# Designing a Minibinder for a Tail Assembly Chaperone

## The two sequences

The target is a tail assembly chaperone from Nocardia, possibly one domain of it.

Target: MSNTYSLDALRADIEREFAPITVEIAEGKSVVLRNLLRLPKKDREAAFEHMTAMEKLEDGEDGSVESMEATGELARAIFALVADDKRLGKVLVDALADDLALTLRLFERWVEATQPGEAQPSLD

The binder is an 86-residue helical minibinder.

Starting design: SEEEDEEIEASLSPEARRIARRLERGAYERFRRLLGSGLASSEDIKLELLVMYYYVLRKYRKPFPRKELIAVVRMIIRRVKRRLGV

In silico complex, binder last:
């Protein structure tokens, strides 16, 4: 393969690697939840702390209401970090605060969007 | 340990083992590419592996037992880290 690359092909690869999701929070208003690797370093460090705490909760042997609520709080903290607009991110987080099931469902969709390798064959 | 990982893999059903190998290969290829291109640091890879941990536990919680999934995804993470040197 030559050392010549198409910028458009490289951009498409980056978009697949760092795919965001978009959440319509009201008619005509949407917030973009970015991939973690598109965040500034300080925010990636904060996200790392949240994901580490979430890992510890998932290691627990029961799915208690307390652990699920704690997971939801961490998910909302991550949404606040990854939202492309701070104000709209707060609106989203506030809307989710009363709905644990919706919070966890949205978090699953956001996490799934960042897993492109699941569907791709290996070319090793 | 590598010996622990081999024991875990040997204990898996054929279907679970196939899924585990696919997940490991995909993660390794992606993160090798990201490291090699400079788009991600070693710390970024560790963060993404935590995201994968959550993903696997949720995606495959049926039909697989939770304890098996935790062991499998931790095995995958250790192997990917080892292969990448992170």
């Amino acid at each position: 393969m030559s050392n010549t690359y198409s910028l458009d092909a490289l951009r498409a690869d980056i978009e697949r690697e760092f795919a965001p999701i978009t959440v319509e929070i009201a008619e005509g208003k949407s917030v973009v939840l970015r991939n973690l690797l598109r965040l500034p370093k300080k925010d990636r460090e904060a996200a790392f702390e949240h994901m580490t705490a979430m890992e510890k909760l998932e290691d627990g042997e029961d799915g208690s209401v307390e652990s699920m609520e704690a997971t939801g709080e961490l998910a909302r903290a991550i949404f606040a970090l990854v939202a492309d607009d701070k104000r709209l991110g707060k609106v989203l987080v506030d809307a989710l605060a009363d709905d644990l099931a919706l919070t966890l469902r949205l978090f699953e969709r956001w996490v799934e969007a960042t897993q492109p390798g699941e569907a791709q064959p290996s070319l090793d | 340990s590598e010996e622990e990982d081999e024991e875990i893999e040997a204990s898996l059903s054929p279907e679970a083992r196939r899924i585990a190998r696919r997940l490991e290969r995909g993660a390794y290829e992606r993160f090798r590419r990201l490291l090699g291109s400079g788009l991600a640091s070693s710390e970024d890879i560790k963060l993404e592996l935590l995201v994968m941990y959550y993903y696997v536990l949720r995606k495959y919680r049926k039909p697989f037992p939770r304890k098996e999934l935790i062991a499998v995804v931790r095995m995958i993470i250790r192997r990917v880290k080892r292969r990448l040197g992170v």

Structures and changes in binding alike were computed, and no measurement has confirmed them.

## The site

The target offered a greasy surface on its helices, including Leu36, Leu37, Phe48, Met51, Phe107 and Val111. Around it lay many acids, among them Glu17, Glu55, Glu58, Asp59, Glu108 and Glu118. In the starting model, the binder's helix 3 lay over the greasy surface, while arginines on helices 2, 3 and 4 paired with acids. Each step below was compared with the best design so far.

## The leucines of helix 3 and their neighbours

The first step combined Leu47→Ile + Glu48→Asp + Leu50→Ile, all on helix 3 of the binder. The variant ranked far worse and was dropped. Leu47 had packed against the target's Leu36, Phe48 and Met51, but Ile47 kept only Phe48. Asp48 lost Leu37, and Ile50 lost Glu55. The three mutations came together, so none can be blamed alone.

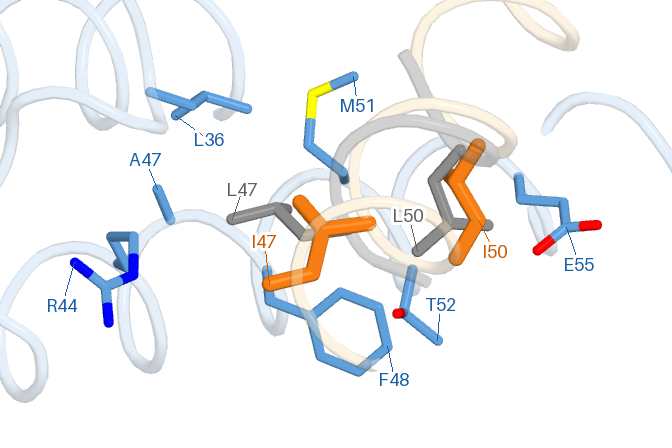
Leu47→Ile and Leu50→Ile, with the old side chains in gray, the new ones in orange, and target residues including Leu36, Phe48 and Met51 in blue. In every panel, a dashed line is a polar contact in that particular model; the description keeps to bonds found in a majority of the models.

The next step made Leu47→Ile by itself. The modelled interaction again got much weaker, so the starting design still stood. Ile47 touched the target's Leu36, Leu37, Arg44 and Phe48 but not Met51, and the whole pose shifted. Binder Tyr53 lost its hydrogen bond to Asp59. Isoleucine is as greasy as leucine but branches differently, so shape was probably the problem.

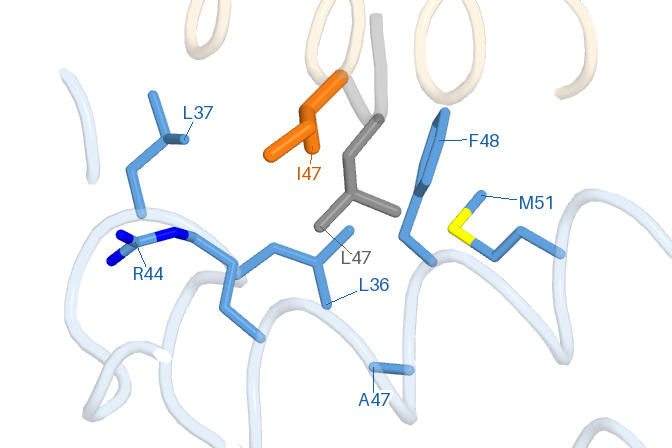
Leu47→Ile beside the target's Leu36, Leu37, Phe48 and Met51.

Arg25→Gln + Glu48→Gln + Tyr55→Lys changed one residue on helix 2 and two on helix 3. Predicted affinity was much lower, and the mutations were not kept. Gln25 lost the packing on the target's Asp124, while Gln48 gained hydrogen bonds to Gln115. Lys55 still packed on Val111 and Gln115 but gave up Glu112 and Glu118. The pose moved, and binder Arg33 lost its salt bridge with Glu17. Losing the broad tyrosine ring may have contributed, though the step does not isolate it.

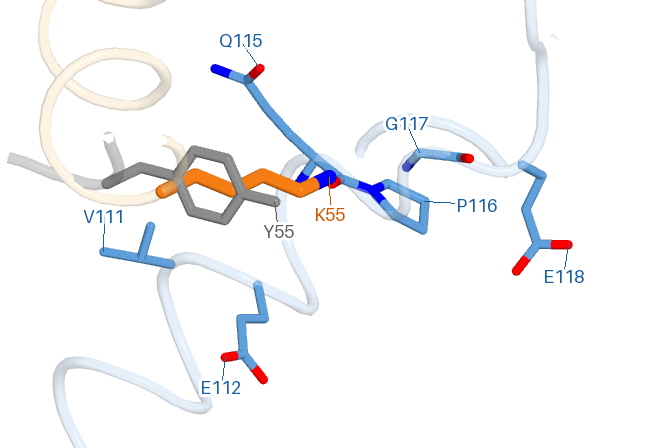
Tyr55→Lys near the target's Val111, Glu112, Gln115 and Glu118.

## Charges on helices 2 and 4

Glu29→Asp, on helix 2, shortened an acid that sat near the target's Asp124, a like charge. The variant ranked about the same and was not carried forward. Asp29 had no steady contact, and binder Leu34 no longer packed on Glu17. The charge was unchanged, which may be why so little happened.

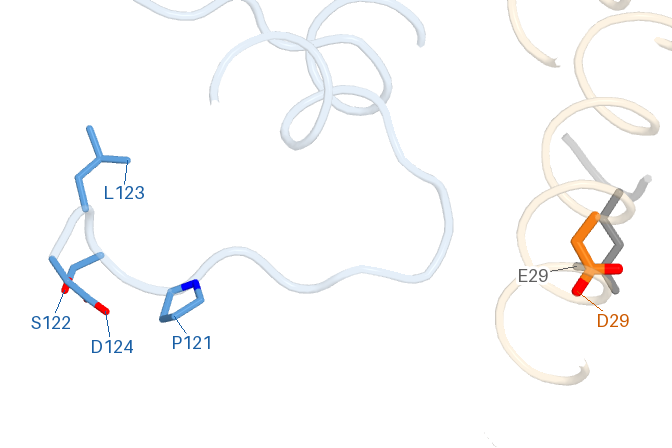
Glu29→Asp near the target's Leu123 and Asp124.

Arg66→Phe replaced a helix 4 arginine whose side chain bonded to the backbone of the target's Glu58 and formed a salt bridge with its acid. The change left the design ranking far worse, and it was rejected. Phe66 only came near Glu58 and Glu61. Binder Lys59 gained a salt bridge with Glu118, but Leu39 lost Phe18 and Leu47 lost Met51. An uncharged ring cannot replace a salt bridge, which probably explains much of the loss.

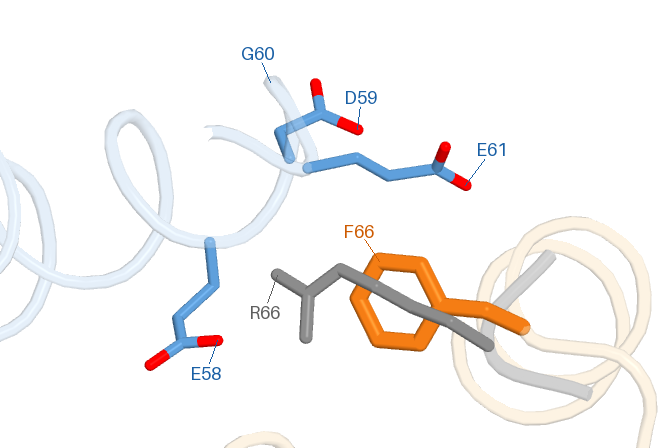
Arg66→Phe beside the target's Glu58 and Glu61.

Arg74→Lys, further along helix 4, exchanged one positive side chain for another. This variant ranked better and became the best design so far. Both residues formed a salt bridge with the target's Asp59, so the listed contacts do not explain the gain.

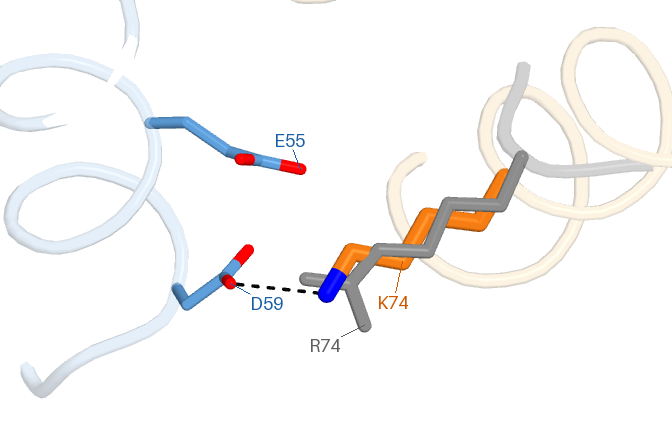
Arg74→Lys facing the target's Glu55 and Asp59.

With Lys74 in place, Lys81→Glu reversed a charge near the end of helix 4. Predicted affinity was essentially unchanged, and Lys81 stayed. Neither side chain had a steady target contact, which fits the flat result. Elsewhere, binder Arg58 gained a salt bridge with the target's Glu58, and Leu34 lost Phe18.

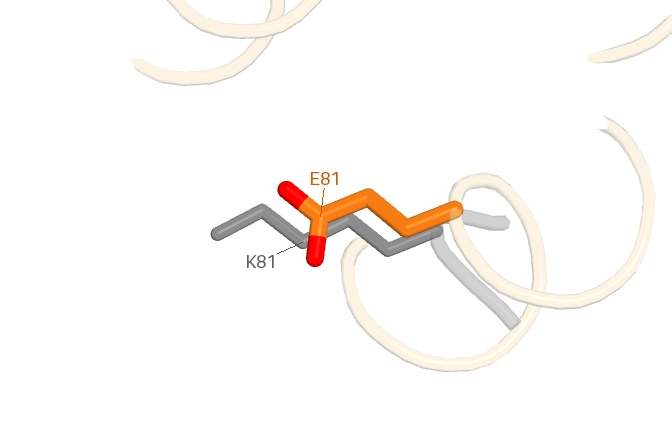
Lys81→Glu, with no target residue close enough to be drawn.

## The middle of helix 3 and the loop before it

Glu48→Pro + Leu50→Asn + Leu57→His altered three helix 3 positions. The modelled interaction got much weaker, and the group was discarded. Before the change, Glu48 packed on the target's Leu37, Leu50 on Phe48, Met51, Thr52 and Glu55, and Leu57 on Glu58. The model could not place the variant reliably, so its new contacts cannot be read. Proline tends to disrupt helices, a plausible but unisolated cause.

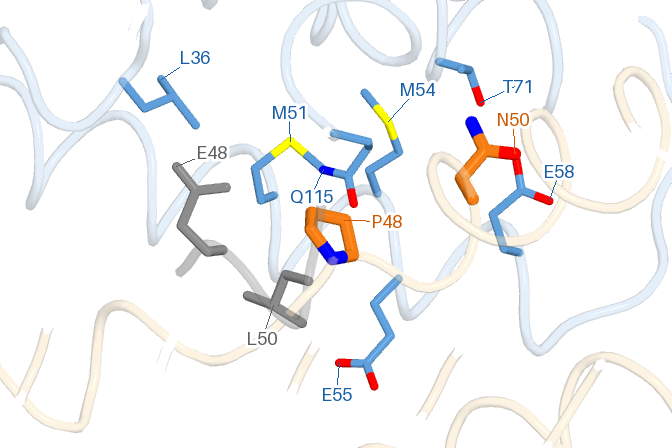
Glu48→Pro and Leu50→Asn laid onto the earlier design's pose, near the target's Met51, Glu55 and Gln115.

Ala40→Arg put a long, charged side chain in the loop before helix 3, close to the target's Leu37. It ranked far worse, and Ala40 was retained. Yet Arg40 packed on Leu37 and its side chain bonded to that residue's backbone, where alanine had made only marginal contact. The added contacts do not explain the loss.

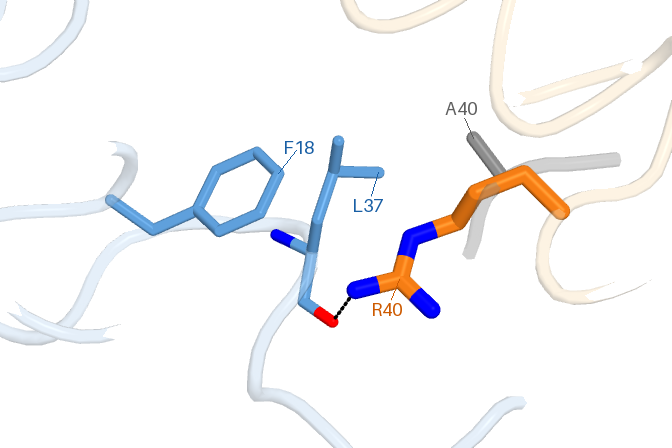
Ala40→Arg near the target's Phe18 and Leu37.

## Around Glu118 and the greasy patch

Gly26→Met added a greasy side chain to helix 2, where glycine had no steady contact. The outcome was about level, so the mutation was not adopted. Met26 packed on the target's Glu118, but binder Leu23 stopped packing there, and Tyr55 and Tyr60 lost hydrogen bonds to it. One set of contacts seems to have replaced another.

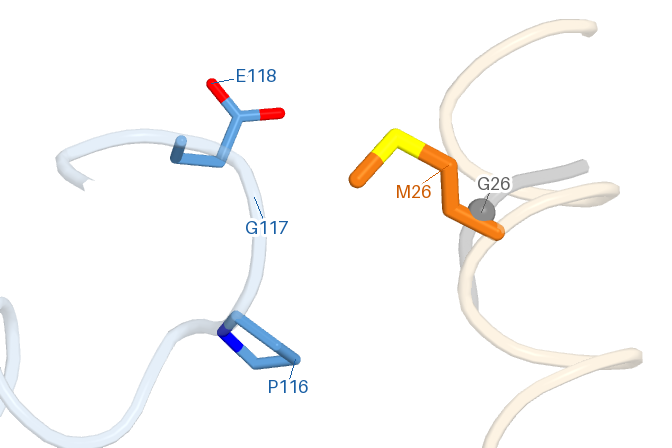
Gly26→Met beside the target's Pro116, Gly117 and Glu118.

Gly26→Arg + Leu39→Val + Tyr60→Ile touched helix 2, the loop and helix 3. Predicted affinity was much lower, and all three were set aside. Arg26 only approached the target's Glu118. Val39 exchanged Ile14 for Phe18, and Ile60 packed on Leu123 but lost Tyr60's hydrogen bond to Glu118. Although binder Arg30 gained a salt bridge with Glu118, Arg22 lost its own. The culprit cannot be singled out.

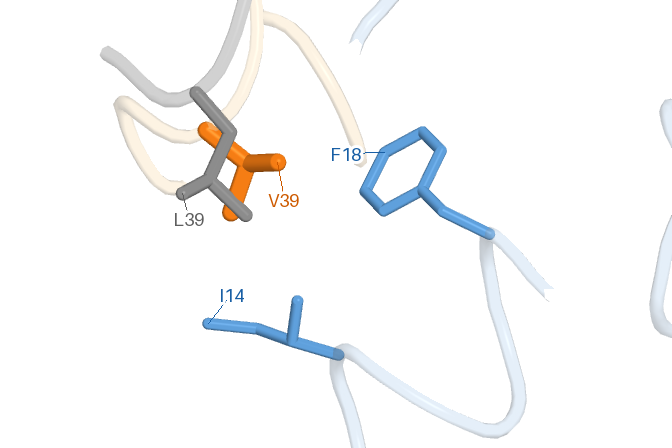
Leu39→Val near the target's Ile14 and Phe18.

Leu50→Tyr + Tyr53→Glu + Arg66→Thr spanned helices 3 and 4. The variant ranked far worse and went no further. Tyr50 kept only Phe48 of Leu50's four partners. Glu53 sat near the target's Glu55, a like charge, and gave up the hydrogen bond to Asp59. Thr66 lost the links to Glu58 and Asp62. The added acid and missing arginine both suit this acidic area poorly, but their shares are unknown.

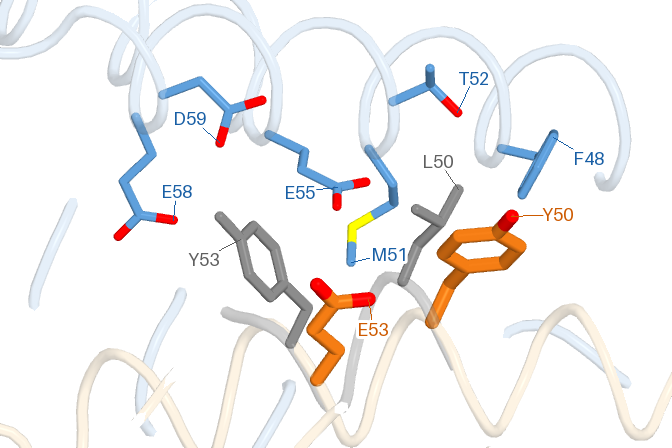
Leu50→Tyr and Tyr53→Glu near the target's Phe48, Met51, Glu55 and Asp59.

Leu47→Val returned to the helix 3 position that packed on the target's Leu36, Arg44, Ala47, Phe48 and Met51. The modelled interaction got much weaker, and Leu47 remained. Val47 held only Phe48. Valine is smaller than leucine and probably left the patch underfilled.

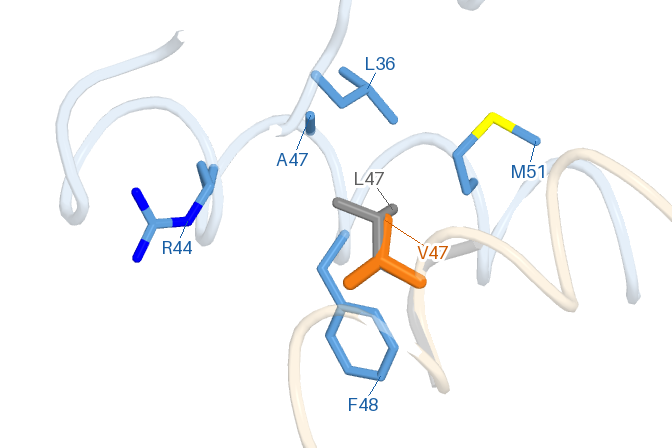
Leu47→Val against the target's Leu36, Ala47, Phe48 and Met51.

## The outer positions of helix 3

Glu43→Gln + Glu48→Leu + Tyr53→Gln removed two acids and a tyrosine from helix 3. This group ranked better, and all three mutations were carried forward. Gln43 was merely near the target's Phe48. Leu48 still packed on Leu37, now as one greasy residue against another, which may have helped. Gln53 exchanged its contacts with Glu58 and Asp59 for a hydrogen bond to Glu55. Binder Lys74 also gained a salt bridge with Glu55. The credit is shared.

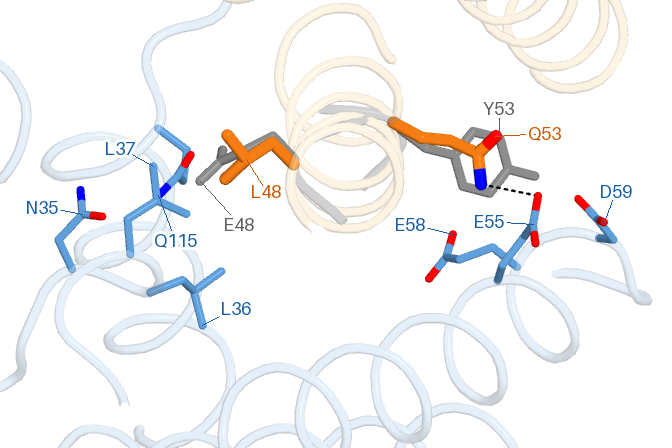
Tyr53→Gln and Glu48→Leu near the target's Leu37, Glu55, Glu58 and Asp59.

Leu23→Met + Lys46→Arg + Tyr60→Lys combined one helix 2 mutation with two on helix 3. Against the updated design it ranked far worse, and none was kept. Met23 lost its packing on the target's Glu118, and Lys60 lost the hydrogen bond there. Arg46 did pack on Phe48, and binder Lys59 paired with Glu112. Those gains evidently did not compensate, but the harm cannot be assigned to one mutation.

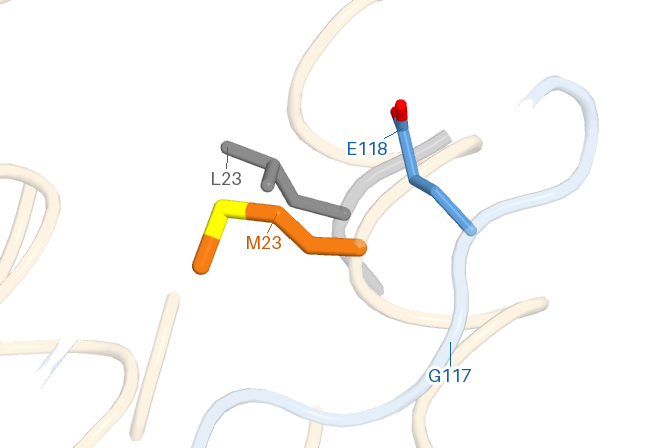
Leu23→Met near the target's Gly117 and Glu118.

Arg30→Asn + Gln43→Ile + Tyr60→Lys again paired helix 2 with helix 3. Predicted affinity was much lower, and the set was refused. Asn30 lost both the salt bridge with the target's Glu17 and the packing on Pro116. Ile43 and Lys60 had no steady contacts, the pose shifted, and binder Gln53 lost Glu55. Asparagine has no charge to pair with Glu17, a likely but unisolated part of the loss.

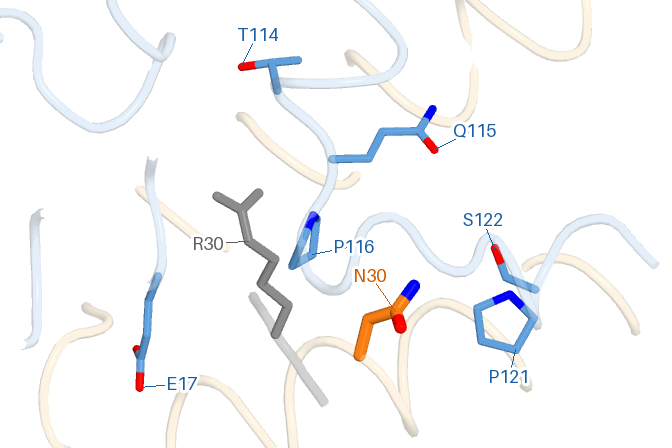
Arg30→Asn near the target's Glu17 and Pro116.

## The Tyr54 position

Tyr54→Leu removed an aromatic ring from helix 3 that packed on the target's Met54, Phe107 and Val111. The variant ranked worse, and Tyr54 stayed. Leu54 reached Met51, Met54 and Phe107 but not Val111. Binder Leu47 also lost Ala47 and Met51. Leucine's smaller, non-aromatic side chain probably covered the surface less well.

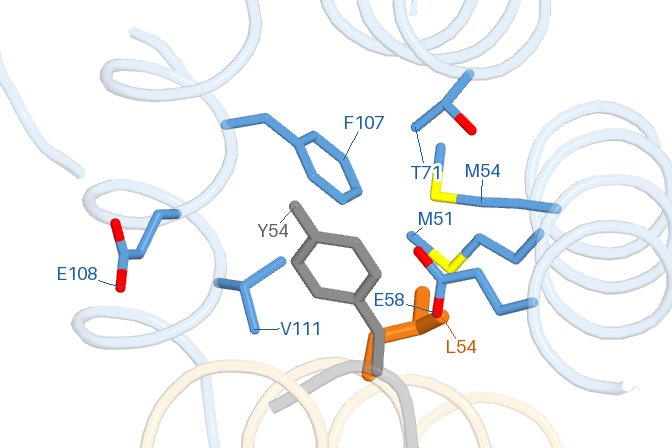
Tyr54→Leu beside the target's Met51, Met54, Phe107 and Val111.

Tyr54→Arg placed a long positive side chain at the same position. It ranked about the same, so the best design so far did not change. Arg54 kept all three of tyrosine's partners and added a salt bridge with the target's Glu58. Binder Arg66, however, lost its own salt bridge with Glu58, which may have cancelled the benefit.

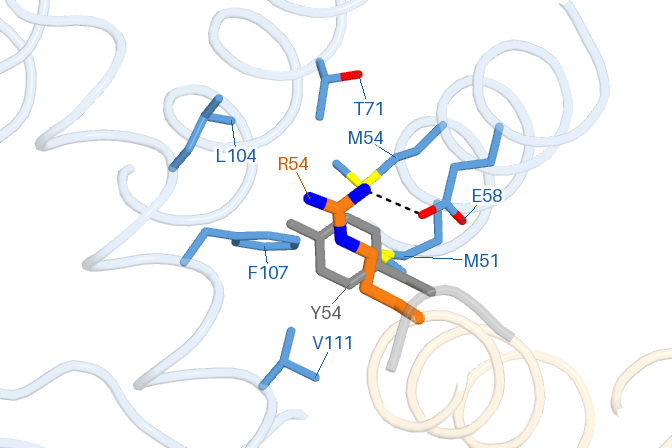
Tyr54→Arg near the target's Met54, Glu58, Phe107 and Val111.

## The final design

The overall best was the starting design with Glu43→Gln, Glu48→Leu, Tyr53→Gln and Arg74→Lys. It ranked far better than the start.

Final design: SEEEDEEIEASLSPEARRIARRLERGAYERFRRLLGSGLASSQDIKLLLLVMQYYVLRKYRKPFPRKELIAVVKMIIRRVKRRLGV

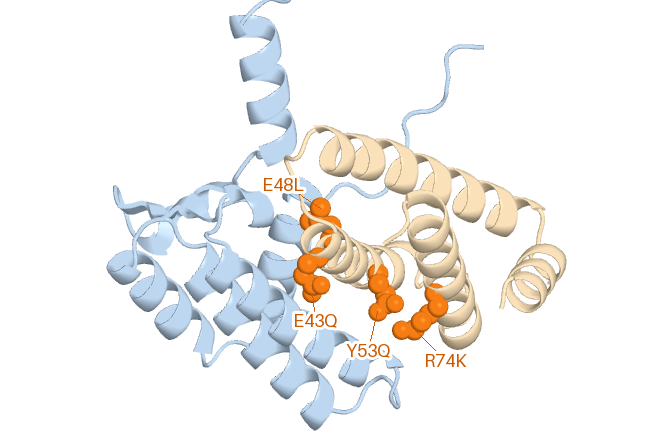
The whole final complex, with the target pale blue, the binder pale orange, and the side chains that differ from the start as orange spheres.

## What this target wants from a binder

The predictions favor a greasy helix 3 edged with positive charge. Leu47 is the clearest requirement: isoleucine and valine each weakened the modelled interaction greatly when tried alone. Leu50 appears to belong to the same core, but its replacements were tested only in groups. Position 54 favors a side chain that covers Met54, Phe107 and Val111; tyrosine and arginine ranked alike, while leucine fell short.

Facing the target's acids, Arg66 should keep its charge, since phenylalanine alone was very costly. Lysine is preferred over arginine at position 74, for reasons the contacts do not show. Arg30 probably matters for Glu17, though its loss was never isolated. Leucine at 48 and glutamine at 43 and 53 are favored as a set.

The predictions advise against arginine at position 40, and suggest caution about adding acid near Glu55 or replacing Tyr60, which was changed only in losing groups. Positions 29 and 81 tolerated the single mutations tried, as did position 26 with methionine, so they offer less to gain.